# Substitutions in a nanobody against a Brevundimonas DUF1902 protein

An asparagine on a target loop offered hydrogen bonds within a site that also held acidic strand residues and a row of helix leucines. The target was a DUF1902 domain-containing protein from Brevundimonas, and the binder was a nanobody with the antigen-binding loops CDR1, CDR2 and CDR3. All structures and outcomes here came from computed predictions, and no affinity was measured.

Target sequence: MARYTVTAVWDAEAGVYWSQSNIVGLNVEAETLGEFVDLVETLAPSLMRDNDQQPGPITITGETAMKAAS

Starting nanobody: QVQLVESGGGMVQPGGSLRLSCAASGFTIDVLLMAWVRRAPGKGPEWVSTIKALNARTYYADSVKGRFTISRDNAKNTLYLQMNSLKPEDTALYYCARGLGQGRGDDLGAFDYWGQGTQVTVSS

Co-folded model of the target and the binder:
Amino acid sequence: MARYTVTAVWDAEAGVYWSQSNIVGLNVEAETLGEFVDLVETLAPSLMRDNDQQPGPITITGETAMKAAS
Amino acid sequence: QVQLVESGGGMVQPGGSLRLSCAASGFTIDVLLMAWVRRAPGKGPEWVSTIKALNARTYYADSVKGRFTISRDNAKNTLYLQMNSLKPEDTALYYCARGLGQGRGDDLGAFDYWGQGTQVTVSS
Repeated sequence: MARYTVTAVWDAEAGVYWSQSNIVGLNVEAETLGEFVDLVETLAPSLMRDNDQQPGPITITGETAMKAAS
Repeated sequence: QVQLVESGGGMVQPGGSLRLSCAASGFTIDVLLMAWVRRAPGKGPEWVSTIKALNARTYYADSVKGRFTISRDNAKNTLYLQMNSLKPEDTALYYCARGLGQGRGDDLGAFDYWGQGTQVTVSS
């Protein structure tokens, strides 16, 4: 069973989360973690299929920008 | 099986416009990082513009910002570059590129496949 990770990295200067991942071809960015997760879930099946990666669980991690949102 | 075929280049006078097309096959264009890169005579490759998956964001080199527009038509699996207000320094072979890399897509190392290019010549 393949296991995947996606890290949402906050770029304060650009005001977005961008991705680091072992899902080949996954390159997303979003202004909120909710949008980030939605993009990952939308794109990952196609990317895994196109790049011959076995489907498997995805762990998404990241820091929230709570101080900026208060 | 992966193919990128650019077209739409030609000769135009300064101030003119062209629209470049890049027909993709063997993969789904809207789920990947896509870019236009150009190579002027005697120069190395220069990043021009990038569009991120699902039209999330677009980025442009400072030299083309406000004049060029990157877009794609997912039904035709085709990437476009609309070039307005063309200048002689825009003369180059224009490549369509796809990327499996990370980041904003202005690093040429992010791109793993390139087309053959279409020539754009801007001269009076």

Numbering runs sequentially along each chain rather than by an antibody scheme. Each step altered the reference, meaning the best nanobody so far, and was compared with it.

Step 1. V31H replaced a CDR1 valine that lay against the target's Leu43 and Leu47. Predicted affinity rose, and the variant became the reference. His31 kept the Leu43 contact and hydrogen-bonded to target Ser46, which probably outweighed lost packing against Leu47 and between binder Ala53 and Leu43.

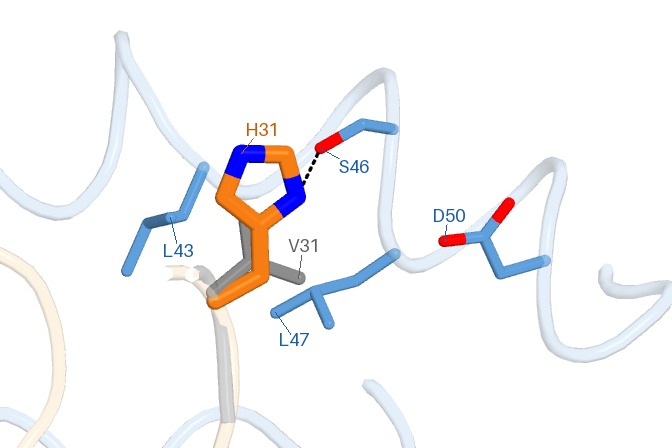
V31H is shown near target Leu43, Ser46, Leu47 and Asp50, with the old side chain gray, the new one orange and target residues blue. In every panel, a dashed line is a polar contact in that particular model; some don't hold up in repeat predictions, and the text doesn't count them.

Step 2. Q102Y changed a CDR3 glutamine that only grazed target Ser19 to Ser21, Leu26 and Asn27. The variant was far inferior by the score and was dropped. No reliable bound structure emerged, so contacts could not explain the loss.

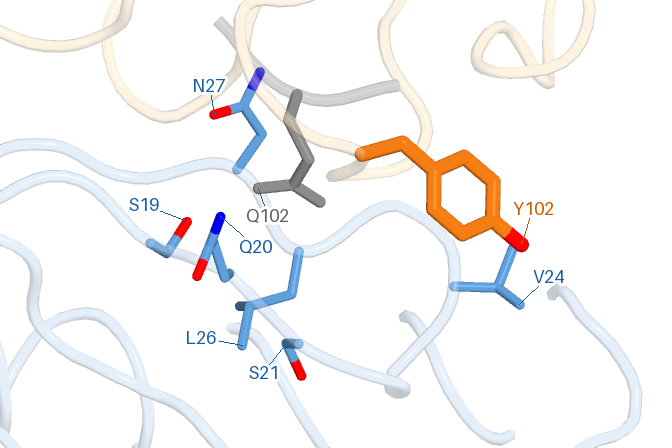
Q102Y is shown with target Ser19, Gln20, Ser21, Val24, Leu26 and Asn27.

Step 3. L33I exchanged a CDR1 leucine, resting on target Asn27, for its isomer. Predicted affinity fell sharply, and Leu33 stayed. The binder could not be placed with confidence; branching nearer the backbone may have disturbed the loop.

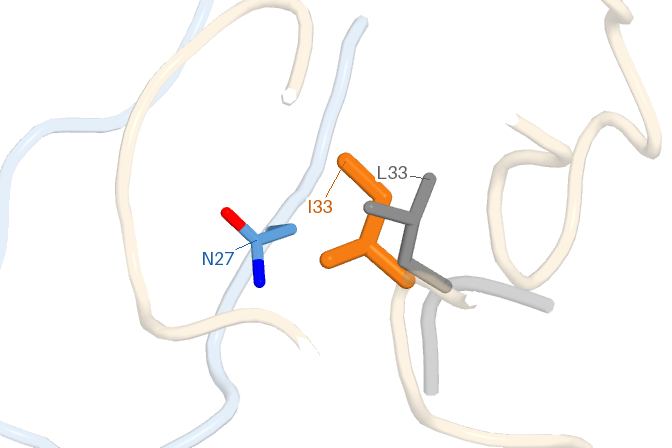
L33I is shown beside target Asn27.

Step 4. L54W enlarged a CDR2 leucine nestled against Leu39, Thr42 and Leu43 of the target helix. The substitution was predicted to destabilize the complex greatly and was discarded. The binding geometry became uncertain, possibly because the indole ring was too large for this patch.

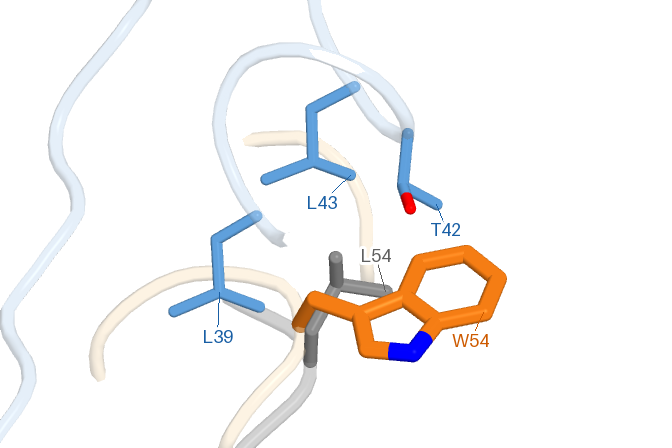
L54W is shown with target Leu39, Thr42 and Leu43.

Step 5. Y59V removed a CDR2 tyrosine that leaned on target Glu29 and hydrogen-bonded to it. Predicted affinity hardly moved, and the reference was retained. Val59 made no lasting contact, and binder Lys52 and Gly103 lost their hydrogen bonds to target Asn27. New packing of binder Arg104 against target Asp11 and Trp18 may have compensated.

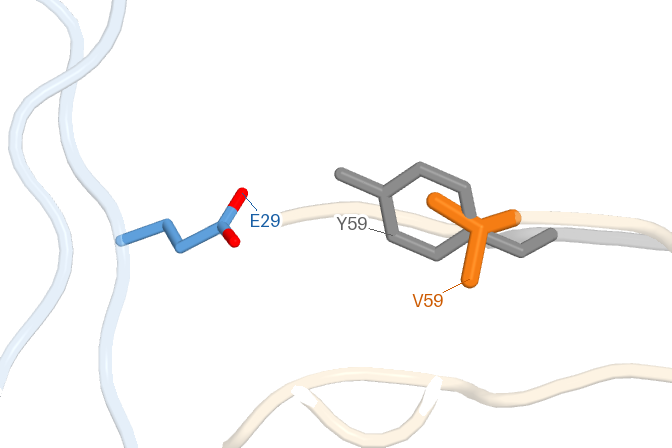
Y59V is shown beside target Glu29.

Step 6. L54F put phenylalanine in place of the leucine touching target Leu39, Thr42 and Leu43. The variant was inferior by the score, so Leu54 remained. As with tryptophan, no dependable binding mode appeared, suggesting that the helix surface accommodated aromatic bulk poorly.

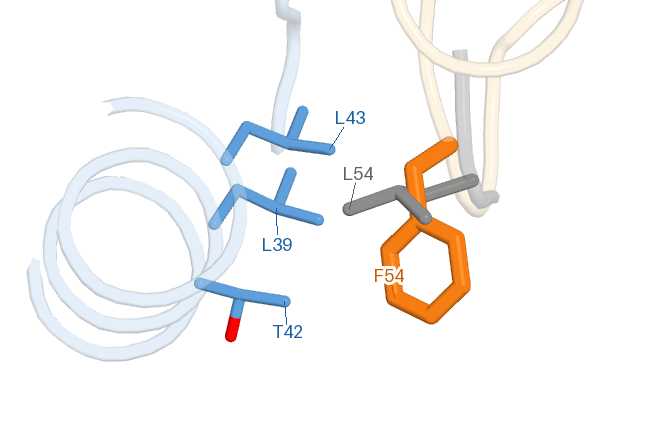
L54F is shown with target Leu39, Thr42 and Leu43.

Step 7. L100D replaced the CDR3 leucine covering Val24 and Gly25 of the target loop. Predicted affinity fell steeply, and the substitution was rejected. The modelled complex was too uncertain to interpret, although a carboxylate would plausibly be costly beside a nonpolar patch on an acidic target.

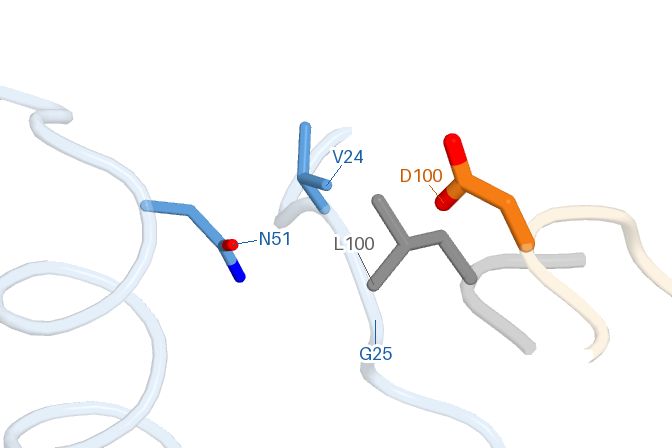
L100D is shown near target Val24, Gly25 and Asn51.

Step 8. L100N and G103T changed that same leucine and a CDR3 glycine whose backbone hydrogen-bonded to target Asn27. The pair was predicted to destabilize the complex and was set aside. No trustworthy arrangement resulted. Threonine may have restricted a backbone shape open to glycine, but neither substitution was tested alone.

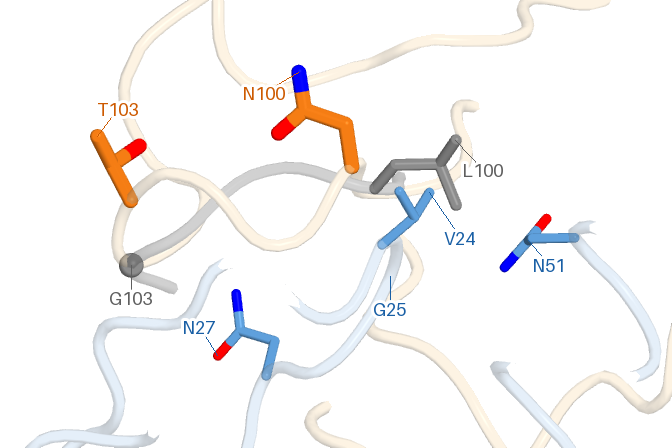
L100N and G103T are shown with target Val24, Gly25, Asn27 and Asn51.

Step 9. L32Y replaced a CDR1 leucine that sat against target Gly25. This variant was superior by the score and became the reference. Tyr32 kept that contact, reached target Leu47 and hydrogen-bonded to target Asp50 and Asn51. A ring tipped with a hydroxyl apparently suited this partly polar junction of loop and helix. Binder Leu100 meanwhile traded its packing for a backbone-to-backbone hydrogen bond with Gly25.

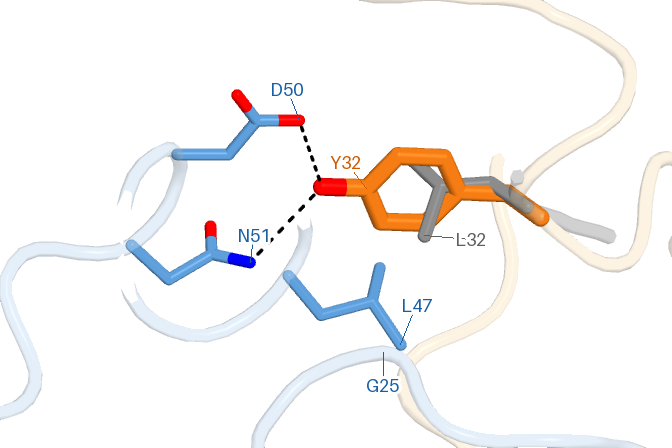
L32Y is shown among target Gly25, Leu47, Asp50 and Asn51.

Step 10. L100S and G101N altered the leucine bonded to target Gly25 and a neighbouring glycine that merely brushed target Leu26 and Asn27. Predicted affinity rose greatly, and both were carried forward. The Ser100 backbone bonded to Asn27, while Asn101 lay along target Ile23 to Leu26 and hydrogen-bonded to the backbone of target Ser21. Binder Arg104 also settled against target Asp11 and Trp18. Fuller engagement of the target loop probably helped, though this step could not divide the credit.

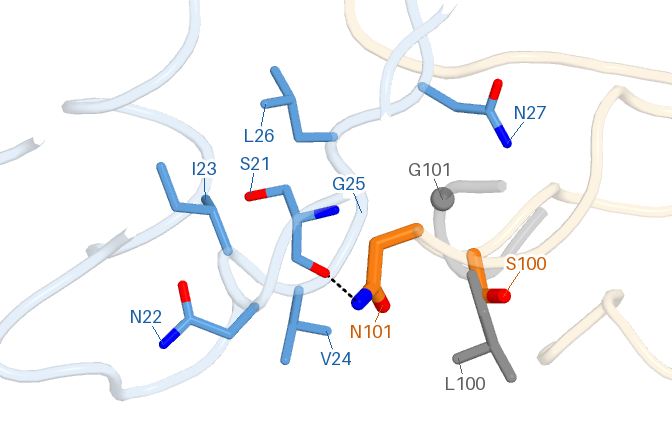
L100S and G101N are shown along target Ser21 to Asn27.

Step 11. N101I replaced the asparagine that lined the target loop and bonded to its Ser21 backbone. The complex was predicted to be strongly destabilized, so Asn101 was kept. Ile101 made only a backbone hydrogen bond to target Asn27, which lost its bonds with binder Lys52, Ser100 and Gln102. A hydrocarbon of similar size apparently could not stand in for the amide.

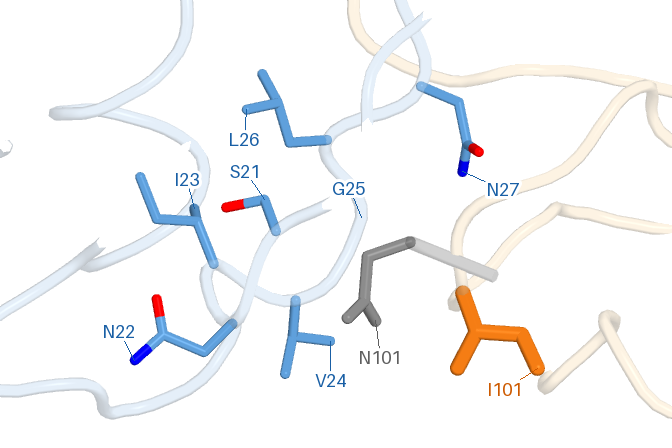
N101I is shown along target Ser21 to Asn27.

Step 12. K52T shortened a CDR2 lysine that hydrogen-bonded to target Asn27 and formed a salt bridge with target Glu29. The substitution was predicted to stabilize the complex and entered the reference. Thr52 had no persistent target contact, binder Arg57 lost its own bridge to Glu29, and binder Asn55 gained packing against target Leu39. These contacts did not readily explain the gain; perhaps confining and desolvating the lysine had cost more than its bonds returned.

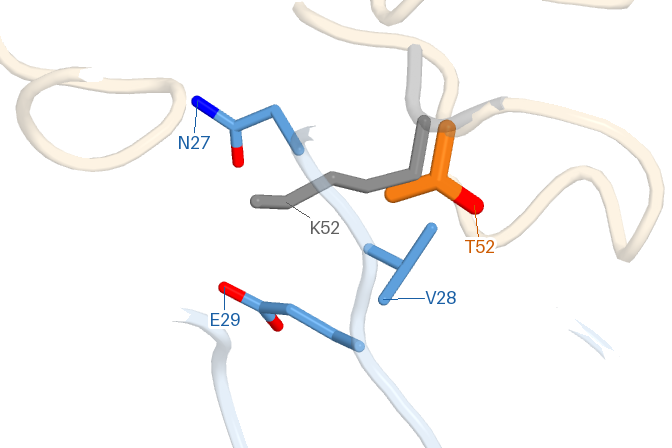
K52T is shown near target Asn27, Val28 and Glu29.

Step 13. S100T added a methyl group to the serine whose backbone bonded to target Asn27. The variant was about level by the score, and Ser100 stayed. Thr100 made the same bond, consistent with an interaction that did not use the side chain.

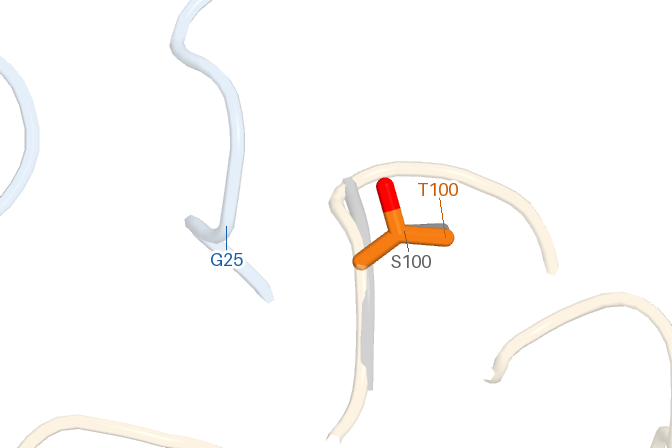
S100T is shown beside target Gly25.

Step 14. Y32Q removed the tyrosine contacting target Gly25, Leu47, Asp50 and Asn51, while R57L removed a CDR2 arginine that lay on target Glu29 and paired with target Glu31. Predicted affinity fell, and neither was kept. Gln32 only skimmed Gly25 and Leu47, and Leu57 still touched Glu29 but could form no salt bridge. Either loss, or both, could have been responsible.

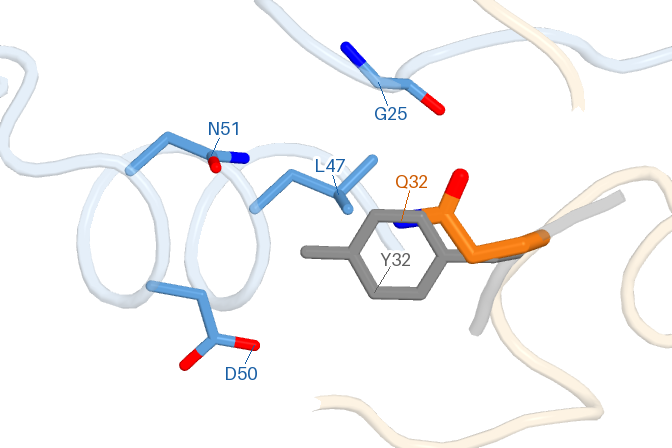
Y32Q is shown with target Gly25, Leu47, Asp50 and Asn51.

Step 15. Q102H replaced a glutamine that now had just a glancing contact with target Asn27. Predicted affinity was essentially unchanged, and the reference stood. His102 was equally peripheral, which probably explained the tolerance, although the larger tyrosine had fared badly here in an earlier reference.

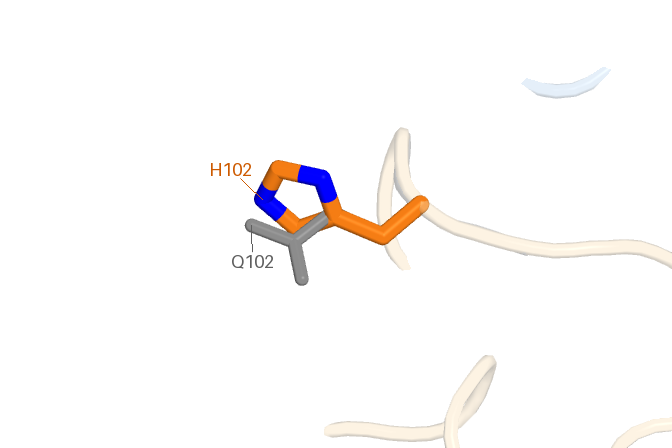
Q102H is shown with no target residue near enough to draw.

Step 16. H31S changed the histidine touching target Leu43 and Ser46, and R104W changed a CDR3 arginine that rested on target Asp11 and Trp18 and formed salt bridges with target Asp11 and Glu29. The pair was far inferior by the score and was dropped. Both new residues made only faint contact, and binder Asn101 slipped off target Leu26. Lost charge pairing and lost helix contact were both plausible causes.

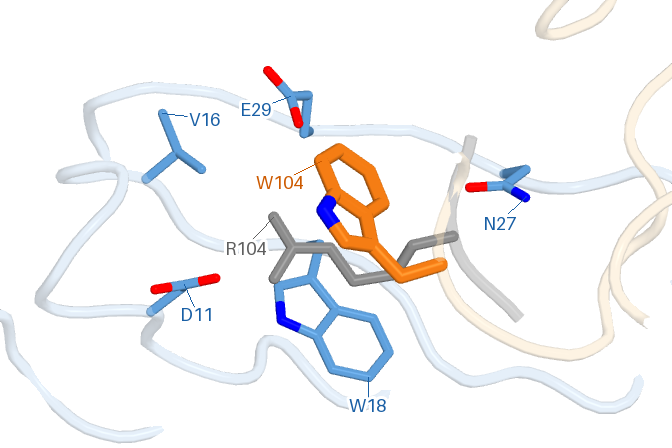
R104W is shown with target Asp11, Val16, Trp18, Asn27 and Glu29.

Step 17. N101L replaced the asparagine bonded to the target's Ser21 backbone and packed against its Ile23, Val24 and Leu26. Predicted affinity fell, leaving the reference as it was. Like isoleucine, Leu101 made only a backbone bond to target Asn27. New contacts from binder Gln102 to target Ser19 and Gln20 seemingly could not make up for the missing amide.

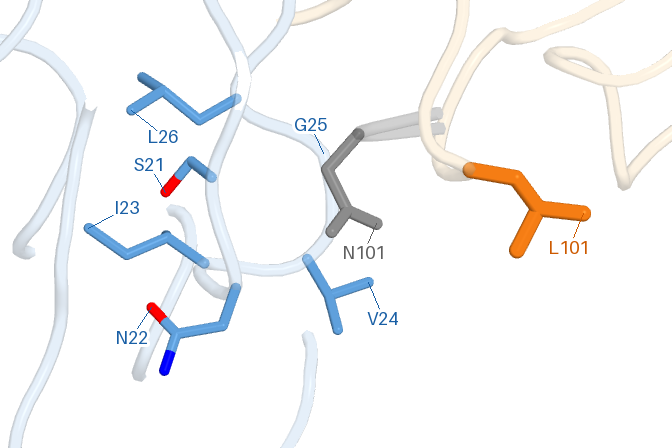
N101L is shown along target Ser21 to Leu26.

Step 18. L54V trimmed the leucine lying on target Leu39, Thr42 and Leu43. The predicted stability of the complex barely changed, and Leu54 was retained. Val54 lost Thr42, and binder Asn55 lost Leu39, but the valine still reached both target leucines, which apparently sufficed.

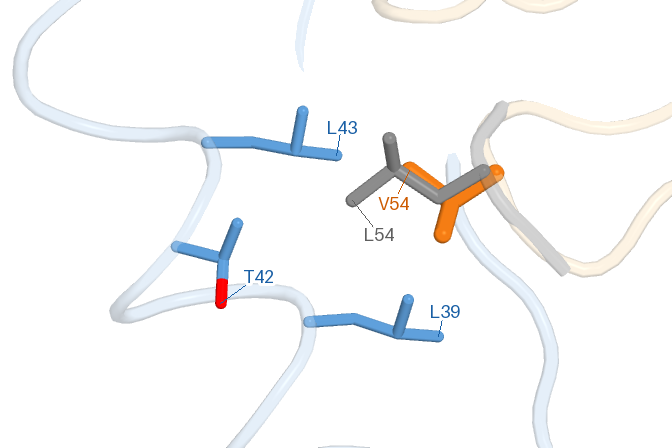
L54V is shown with target Leu39, Thr42 and Leu43.

The best design overall was the reference set at step 12, carrying V31H, L32Y, K52T, L100S and G101N. It was far superior to the start by the score, and its interface was predicted with confidence.

Final nanobody: QVQLVESGGGMVQPGGSLRLSCAASGFTIDHYLMAWVRRAPGKGPEWVSTITALNARTYYADSVKGRFTISRDNAKNTLYLQMNSLKPEDTALYYCARGSNQGRGDDLGAFDYWGQGTQVTVSS

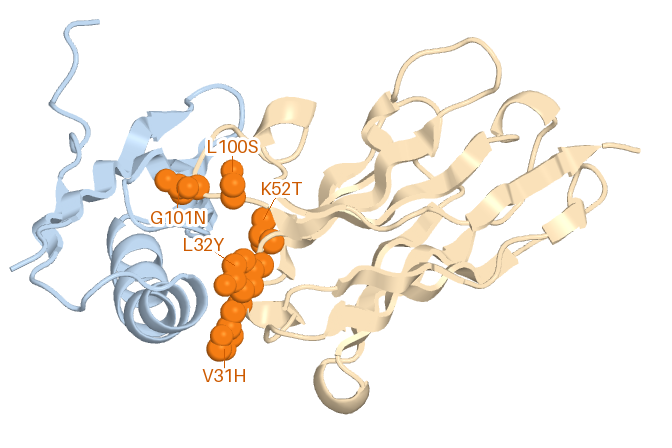
The final complex is shown with the target pale blue, the binder pale orange and the side chains that differ from the start as orange spheres.

Along the target's helical surface, the predictions favored binder side chains that combined packing with hydrogen bonding: His31 facing target Leu43 and Ser46, and Tyr32 reaching target Leu47, Asp50 and Asn51. Binder position 54 suited an aliphatic leucine or valine. At the target loop, they favored binder Asn101, accompanied by serine or threonine at 100, with the CDR3 backbone and binder Leu33 meeting target Asn27.

Across the target's acidic strands, the best design kept binder Arg57 and Arg104, though neither was tested alone. Charge pairing was not always preferred, since threonine outranked lysine at binder position 52. Elsewhere in the binder, the predictions argued against aromatic residues at 54, isoleucine or leucine at 101, aspartate at 100, isoleucine at 33 and tyrosine at 102.